# Swapping residues in an antibody against a PRC-barrel protein

The target is a PRC-barrel domain containing protein from unclassified Haladaptatus, possibly just one domain of it.

Target sequence: MQEVTFSDSDVGKRVVDSRGEEIGMVAAVREGVAYINPEPGVFDKLQAKLGWEDQDEETYPLRTGHVDRITDDEIHLGRL

Starting antibody Fv, numbered sequentially along each chain: VH: EVQLVQSGAEVKKPGASVKVSCKASGYTFTRSFIHWVRQAPGQGLEWMGRINANSGKTNYAQKFQGRVTMTRDTSISTAYMELSRLRSDDTAVYYCARGFYNYWGQGTLVTVSS VL: QSVLTQPPSVSEAPRQRVTISCSGSSSNIRTGAVHWYQQLPGKAPKLLIYYNHNRAAGVSDRFSGSKSGTSASLAISGLQSEDEADYYCAAKDYSLRSTVFGGGTKLTVL

Predicted complex (target, then binder):
């Protein structure tokens, strides 16, 4: 059973897609939710697939349903 | 290569305004925030605010609310910081920076003297 | 007066190791990421460490960062005279909705 919960220790991990392409970095964890600072161009390309709305903030929440696995260094997303 | 190039040094009298420019190159300007940070002589770094280069929406440090205006012109990839009603303790080097990565402007010295 | 607290100065002999501390709170360091900057005399700050422990491009592996709870630490091993500089920590403060800096630490290599 893969219950995904984020903690302070996940801040600073890279987020990668199913092909290993970099999505961004975990910038913060607030109330168990990871907030991603996206790499240049990722917002424009993947906004709809990741459920990200208006970009008046620098970071965006990562839905746990997108997460395939978490390692010491990276968060790996499943197919989007 | 990412570069942030700022306008030249300025000498101002108390009560005047100054507008510092920051021209960006080497990346898509509208995909990042530009932050403004100043450093008075012999002092540490002080965050002034940021602007979303895409929307133009700003967030200012409370200390500067009412005196600072941050704008940008996306057609020339340039951000601006204007500080009004200058006083001598506004003498500082003013930096623009893109996010937390290794991209700072060279700094613009603003000297406010009577 | 700084939201993040750093020692004003540290010193250590060449080839030794030094650490520079950065004390914050749950509204900044615990919740988010800490970045470290080196400022050589007369120069703009230069990113060393971003998101707690990631080294910026071109930064020697003698520099490392860590975070625990509401505190962060920059470690510099194998000290060289070229390391003499001011060092700043930075973080986003989610209560103030702003970037906060430490007061800076002057490193002297004796």
């Amino acid at each position: 059973m893969q219950e995904v919960t984020f903690s302070d220790s996940d801040v600073g991990k890279r987020v990668v897609d199913s092909r290993g392409e970099e999505i961004g970095m975990v910038a913060a964890v607030r109330e168990g939710v990871a907030y991603i600072n996206p790499e240049p161009g990722v917002f424009d390309k993947l906004q709809a697939k990741l459920g990200w709305e208006d970009q008046d903030e620098e970071t965006y929440p990562l839905r746990t349903g997108h997460v395939d696995r978490i390692t010491d260094d990276e968060i790996h997303l499943g197919r989007l | 290569e990412v570069q942030l190039v700022q306008s030249g040094a300025e000498v101002k009298k108390p009560g005047a305004s100054v507008k510092v420019s920051c021209k960006a190159s080497g990346y898509t300007f509208t995909r990042s925030f530009i932050h403004w940070v100043r450093q008075a002589p012999g002092q540490g770094l002080e965050w002034m605010g940021r602007i979303n280069a895409n929307s133009g929406k700003t967030n200012y440090a409370q200390k500067f609310q009412g005196r600072v205006t941050m704008t940008r012109d996306t057609s020339i990839s340039t951000a601006y910081m204007e500080l009004s009603r200058l006083r001598s303790d506004d003498t500082a080097v003013y930096y623009c920076a893109r996010g937390f990565y290794n991209y700072w402007g060279q700094g613009t010295l603003v000297t406010v003297s009577s | 007066q700084s939201v993040l607290t750093q020692p004003p100065s540290v010193s250590e002999a060449p080839r030794q190791r030094v650490t520079i501390s950065c004390s914050g709170s749950s509204s900044n360091i615990r919740t988010g990421a800490v970045h470290w900057y080196q400022q050589l005399p007369g120069k703009a700050p230069k990113l060393l460490i971003y998101y707690n422990h990631n080294r910026a491009a071109g930064v020697s592996d003698r520099f490392s960062g860590s975070k625990s709870g509401t505190s962060a630490s920059l470690a510099i091993s194998g000290l060289q005279s070229e390391d003499e500089a001011d060092y700043y920590c930075a973080a986003k403060d989610y209560s103030l909705r702003s970037t906060v800096f430490g007061g800076g630490t002057k490193l002297t290599v004796l």

All structures and binding effects here are computed, so however plausible, they remain unmeasured predictions.

## Step 1: VH N to Q at position 52; VL Y to F at 51, Y to L at 94

What do these swaps in CDR-H2, L2 and L3 do to the starting template?

Prediction: The variant is far less likely to bind, by the model. In the template, VH N52 hydrogen-bonds to the target's Q55 backbone, VL Y51 to target N37, and VL Y94 rests on target A28 and R30. The variant has no reliable pose to reveal which change matters.

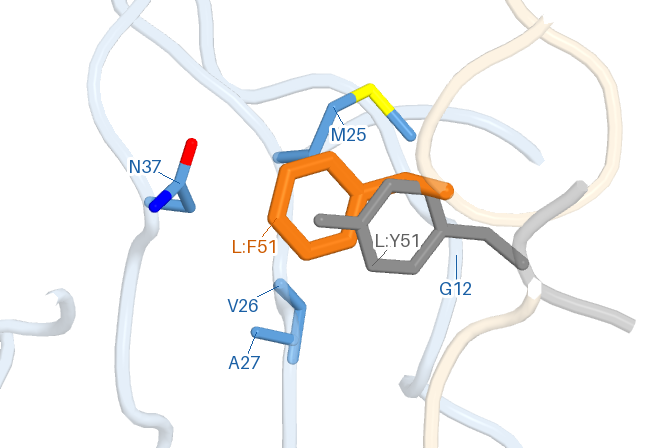
VL Y to F at 51 near target M25, A27 and N37, with the old side chain gray, the new orange and the target blue. These views use one predicted model apiece and draw its polar contacts as dashes; a bond that most other predictions lack is treated as absent in the text.

## Step 2: VL H to K at position 53, Y to L at 94

How does a CDR-L2 lysine pair with a CDR-L3 leucine?

Prediction: Predicted affinity falls. VL 53 trades glancing contact with target V11 and G12 for a brush with D72. VL L94 keeps target R30 but loses A28, and VL T31 slips off R30. That thinner packing may outweigh a new salt bridge from VL K92 to target E58.

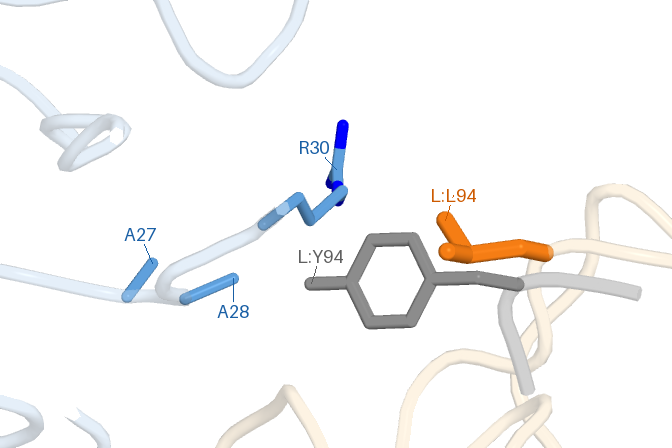
VL Y to L at 94 beside target A28 and R30.

## Step 3: VH F to V at position 33; VL Y to F at 51, R to H at 97

What comes of smaller side chains in CDR-H1, L2 and L3?

Prediction: The set is predicted to be very damaging, and no dependable pose emerges. Valine may be too short to replace VH F33 against target D56, E57 and E58. The swaps also remove VL Y51's hydroxyl and the arginine that pairs with target E57.

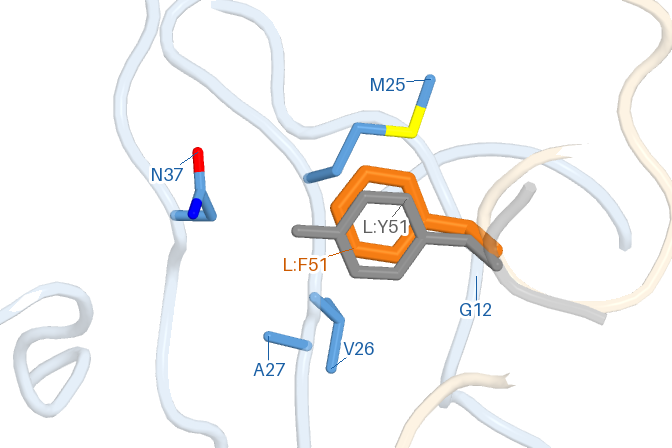
VL Y to F at 51 with target M25, A27 and N37.

## Step 4: VH Y to V at position 101; VL Y to R at 51

How does replacing tyrosines in CDR-H3 and L2 play out?

Prediction: A much weaker binder is expected, with its placement unresolved. VH Y101 only grazes the target, whereas VL Y51 lies on target M25 and A27. Charged arginine plausibly suits that nonpolar patch poorly.

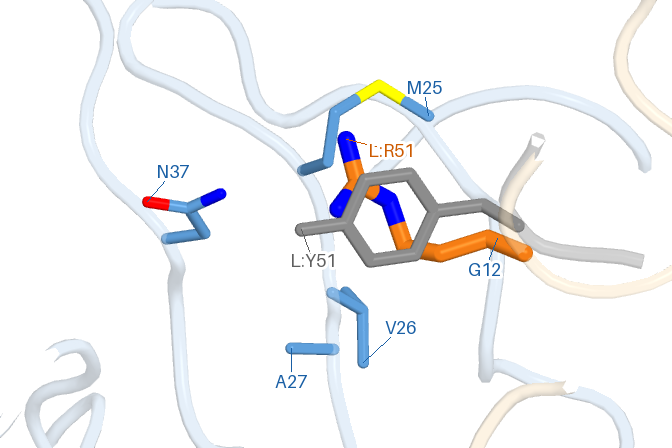
VL Y to R at 51, overlaid on the template's pose near target M25 and A27.

## Step 5: VH F to R at position 33, Y to D at 101; VL A to V at 33

What about new charges in CDR-H1 and H3, plus a CDR-L1 valine?

Prediction: These swaps are predicted to destabilize the complex severely, leaving no trustworthy pose. Arginine could complement the target's acidic D56–E58 loop, but sacrifices VH F33's ring. VH D101 brings acid near target E39, and valine may crowd the backbone hydrogen bond between VL 33 and target A27.

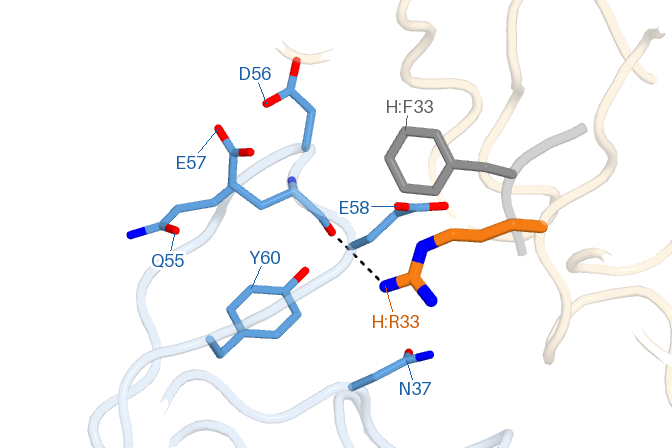
VH F to R at 33 by target D56, E57 and E58.

## Step 6: VH N to I at position 52, Y to H at 101; VL A to L at 33

How do these swaps in CDR-H2, H3 and L1 fare?

Prediction: Modelled affinity drops sharply, and the model cannot place the antibody convincingly. Isoleucine lacks the amide that bonds VH N52 to target Q55, while leucine again adds bulk where the backbones meet at target A27. The peripheral VH 101 may contribute too.

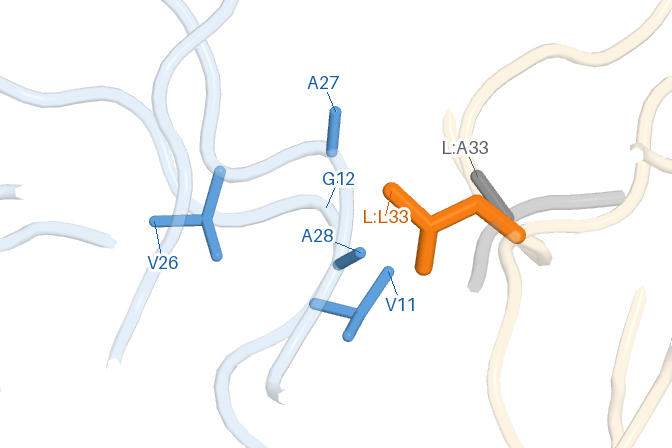
VL A to L at 33, overlaid on the template's pose beside target A27.

## Step 7: VH G to N at position 99; VL H to K at 53, R to D at 97

What happens with a CDR-H3 asparagine, a CDR-L2 lysine and a CDR-L3 charge reversal?

Prediction: The combination is predicted to be advantageous and becomes the template. VL K53 now forms a salt bridge with target D73, VL N52 bonds to the target's V11 backbone, and VL K92 pairs with target E58. VH N99 merely brushes E58.

These gains apparently offset losing VL R97's bridge to target E57 and VH H35's bond to E58. Lysine alone cannot take the credit, since step 2 includes it too.

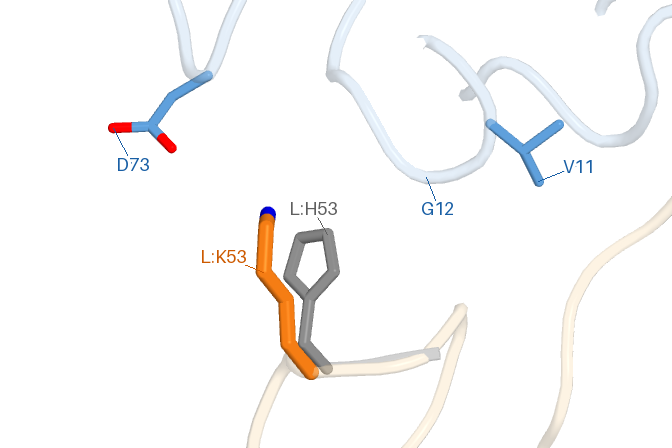
VL H to K at 53 with target V11, G12 and D73.

## Step 8: VL T to I at position 31, G to A at 32, Y to F at 51

What does a more hydrophobic CDR-L1 and L2 do?

Prediction: Predicted affinity rises, and all three swaps carry forward. VL I31 keeps the backbone bond to target V29 but loses packing on R30, while VL A32 remains a light contact. VL F51 gives up the hydrogen bond to target N37 and contact with G12, instead lying against M25, V26, A27 and N37.

VL A33 now packs against target A27, and VH H35 regains E58 as VL K92 releases it. A snugger nonpolar fit on the target's strand may explain the gain.

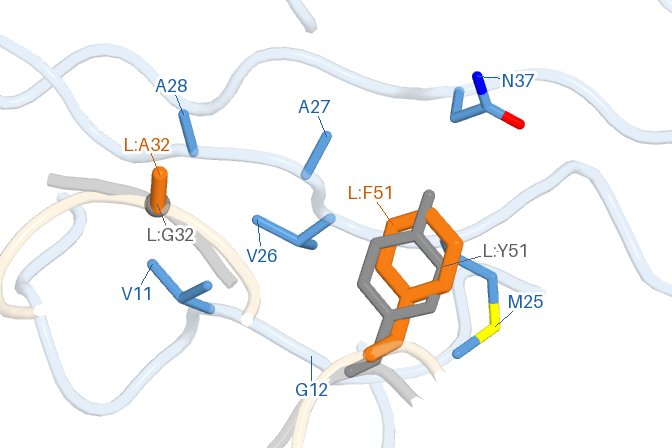
VL Y to F at 51 and G to A at 32 near target V11 and M25–A28.

## Step 9: VL F to Y at position 51, N to L at 52, Y to T at 94

How does reshaping CDR-L2 and L3 affect the complex?

Prediction: This variant is expected to be a far weaker binder. VL Y51 recovers its bond to target N37, but VL L52 loses the hold on target V11, and VL T94 keeps target R30 without A28. Those losses probably dominate.

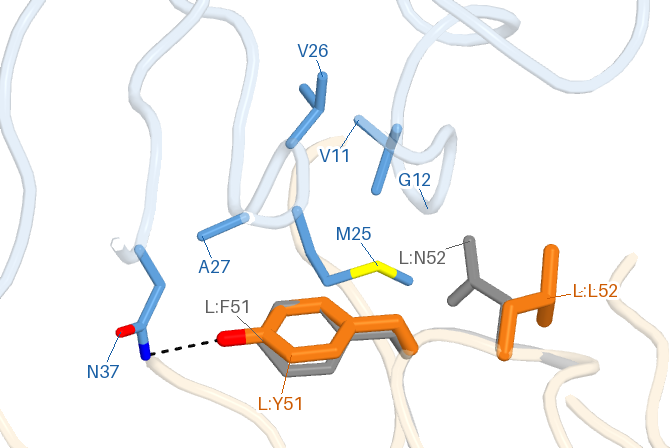
VL F to Y at 51 and N to L at 52 near target V11, G12 and N37.

## Step 10: VH R to K at position 31, K to R at 57; VL N to Y at 52

What follows from exchanging basic residues in CDR-H1 and H2 alongside a CDR-L2 tyrosine?

Prediction: Binding becomes much less likely, by the model, which finds no credible pose. Charge is preserved where VH R31 meets target D44 and VH K57 meets D56, but shape changes. Tyrosine may also be too large for VL N52's spot at target V11.

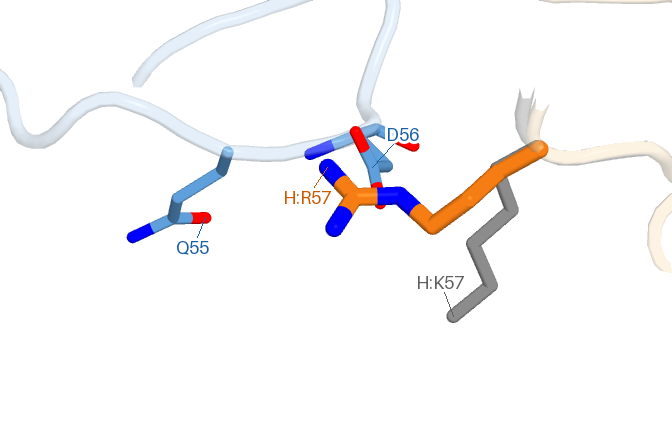
VH K to R at 57, overlaid on the template's pose near target Q55 and D56.

## Step 11: VH N to Q at position 52; VL N to V at 52

What if both CDR2 loops change at position 52?

Prediction: The pair is predicted to stabilize the complex and joins the template. VL V52 exchanges a hydrogen bond for packing on target V11 and G12, which compact valine plausibly fits better than leucine or tyrosine. The longer VH Q52 goes from skimming target D56 to resting on it.

VH N54 takes over bonding to D56 from VH S55. VH R31 gains a bond to target Q55 but packs less on D44, and VH H35 lets go of target E58.

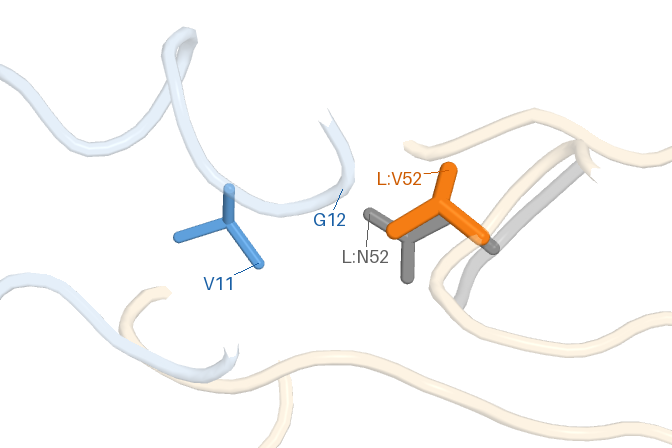
VL N to V at 52 beside target V11 and G12.

## Step 12: VL I to T at position 31, F to H at 51, Y to F at 94

What is the effect of shifting polarity across the VL loops?

Prediction: Computed affinity falls steeply. VL T31 loses the packing on target R30 that I31 shows in the current template, and VH N54 loosens on target D56. Both new rings keep their partners, and VL Y50 gains target M25, so contacts explain little. Histidine may be too polar for this patch.

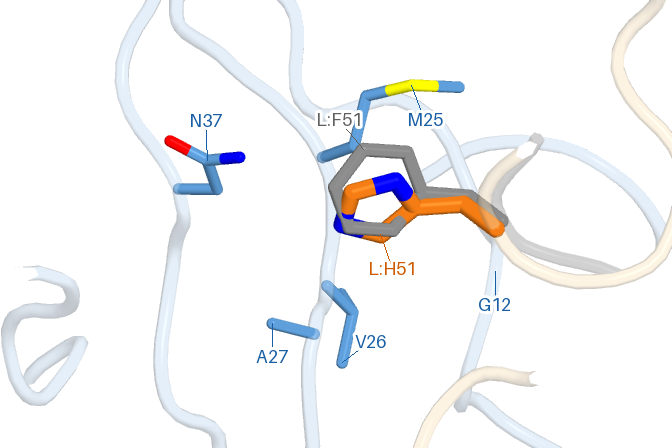
VL F to H at 51 against target M25, A27 and N37.

## Step 13: VH H to F at position 35, R to Y at 50; VL Y to F at 94

How do these aromatic swaps in CDR-H1, H2 and L3 fare?

Prediction: They are predicted to be damaging. VH Y50 cannot reproduce arginine's salt bridge to target E58, a likely cost, and VH F35 only skims that residue. VL F94 retains target A28 and R30, while VL N54 loses its bond to the target's G12 backbone.

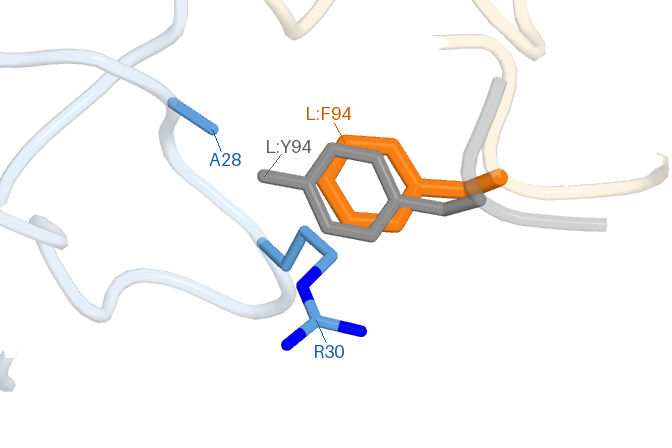
VL Y to F at 94 beside target A28 and R30.

## Step 14: VL I to F at position 31, A to I at 33, K to L at 53

What do larger nonpolar residues in CDR-L1 and a CDR-L2 leucine bring?

Prediction: A far weaker binder is expected, with no settled pose. Extra bulk could disrupt the backbone bonds to target V29 and A27. Leucine also cannot make VL K53's links to target D73 and the D72 backbone.

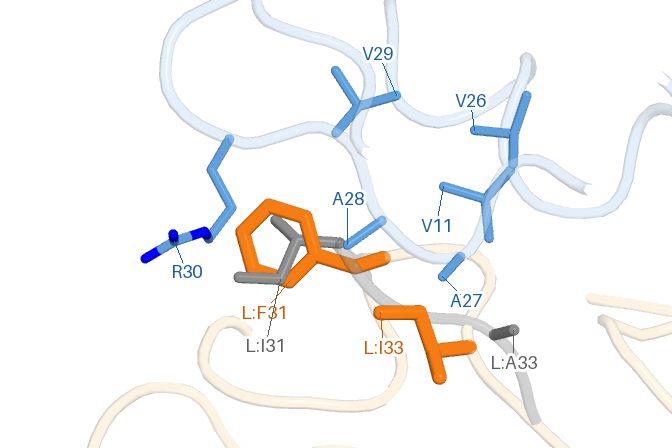
VL I to F at 31 and A to I at 33, overlaid on the template's pose along target V26–R30.

## Step 15: VL I to V at position 31, A to S at 33, F to M at 51

What about subtler swaps in CDR-L1 and L2?

Prediction: These are predicted to destabilize the complex greatly, and the pose is uncertain. Valine shortens the side chain on target R30, and methionine replaces the flat ring on M25. Serine adds little bulk beside target A27, so polarity may matter there as well as size.

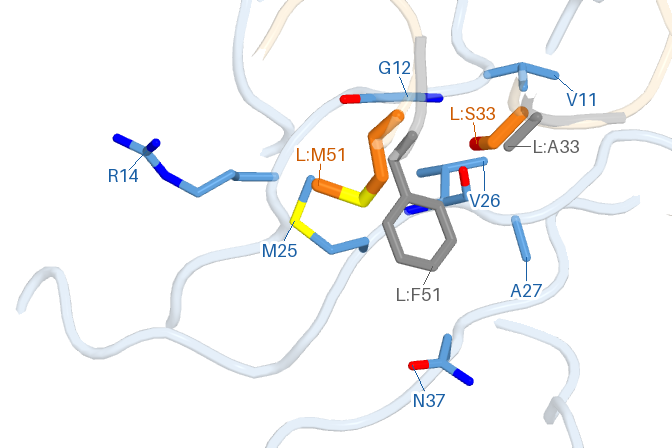
VL F to M at 51 and A to S at 33, overlaid on the template's pose near target M25 and A27.

## Step 16: VH R to L at position 31, R to G at 50, F to Y at 100

What happens without the CDR-H1 and H2 arginines, and with a CDR-H3 tyrosine?

Prediction: Predicted affinity plunges. The salt bridges to target D44 and E58 vanish, as do the bond to Q55 and VH F33's packing on E57 and E58. VH 100 still just grazes target N37. New links, including VH K57 to target E57, seem insufficient compensation.

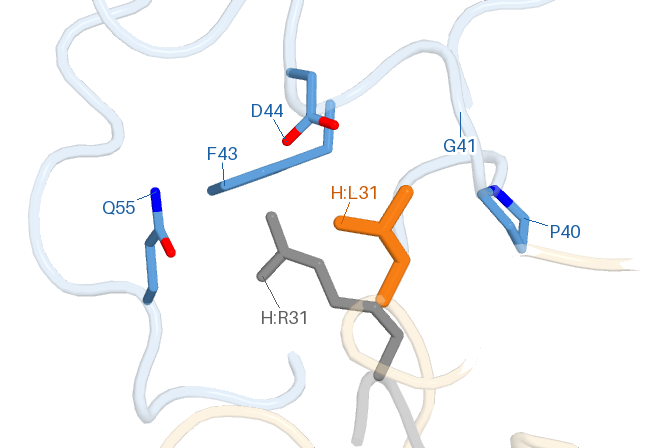
VH R to L at 31 near target G41, D44 and Q55.

## Step 17: VL R to G at position 30, F to Y at 51

How does a CDR-L1 glycine combine with a CDR-L2 tyrosine?

Prediction: The variant is less likely to bind, by the model. VL Y51 adds contact with target V26 and a bond to N37, though VH R31 loses target Q55. VL 30 stays only marginally near target D8. The contacts leave the decline largely unexplained.

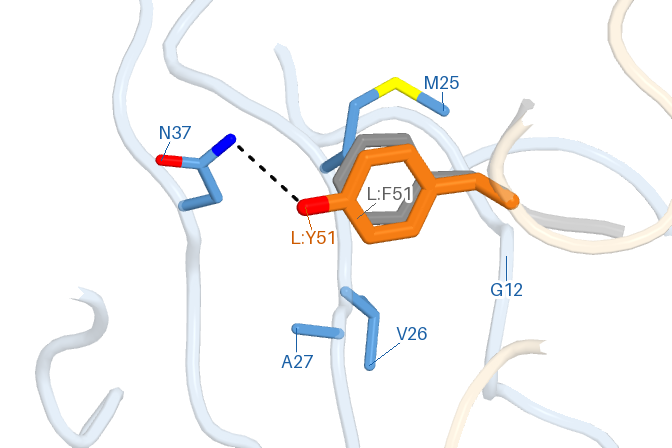
VL F to Y at 51 with target M25, V26, A27 and N37.

## What this target wants

The best design is the template from step 11, combining the swaps of steps 7, 8 and 11. It is expected to be a far stronger binder than the start, with a confidently modelled interface.

Final sequence: VH: EVQLVQSGAEVKKPGASVKVSCKASGYTFTRSFIHWVRQAPGQGLEWMGRIQANSGKTNYAQKFQGRVTMTRDTSISTAYMELSRLRSDDTAVYYCARNFYNYWGQGTLVTVSS VL: QSVLTQPPSVSEAPRQRVTISCSGSSSNIRIAAVHWYQQLPGKAPKLLIYFVKNRAAGVSDRFSGSKSGTSASLAISGLQSEDEADYYCAAKDYSLDSTVFGGGTKLTVL

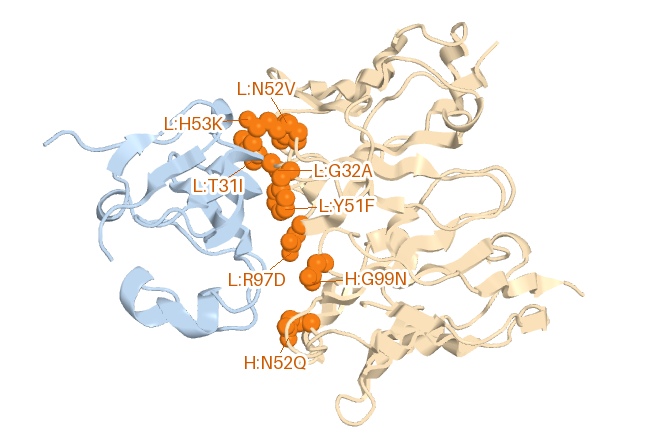
The final complex, target pale blue and antibody pale orange, with side chains changed from the start as orange spheres.

Because swaps always come in groups, single-position preferences are inferences. Along the target's M25–R30 strand, the predictions favor close nonpolar packing: VL I31 and a small VL A33 where the backbones pair, VL F51 over M25 and A27, and VL Y94 over A28 and R30. Compact VL V52 covers target V11 and G12, helped by VL N54 and framework VL K67.

At the target's acids, they favor positive partners: VH R31 for D44, VH R50 and VL K92 for E58, and VL K53 for D73. VH F33 adds a ring against target E57 and E58, while the amides of VH Q52 and N54 meet D56.

The predictions argue against enlarging VL A33, putting bulky residues at VL 52, dropping the rings at VL 51 and 94, or removing the arginines at VH 31 and 50.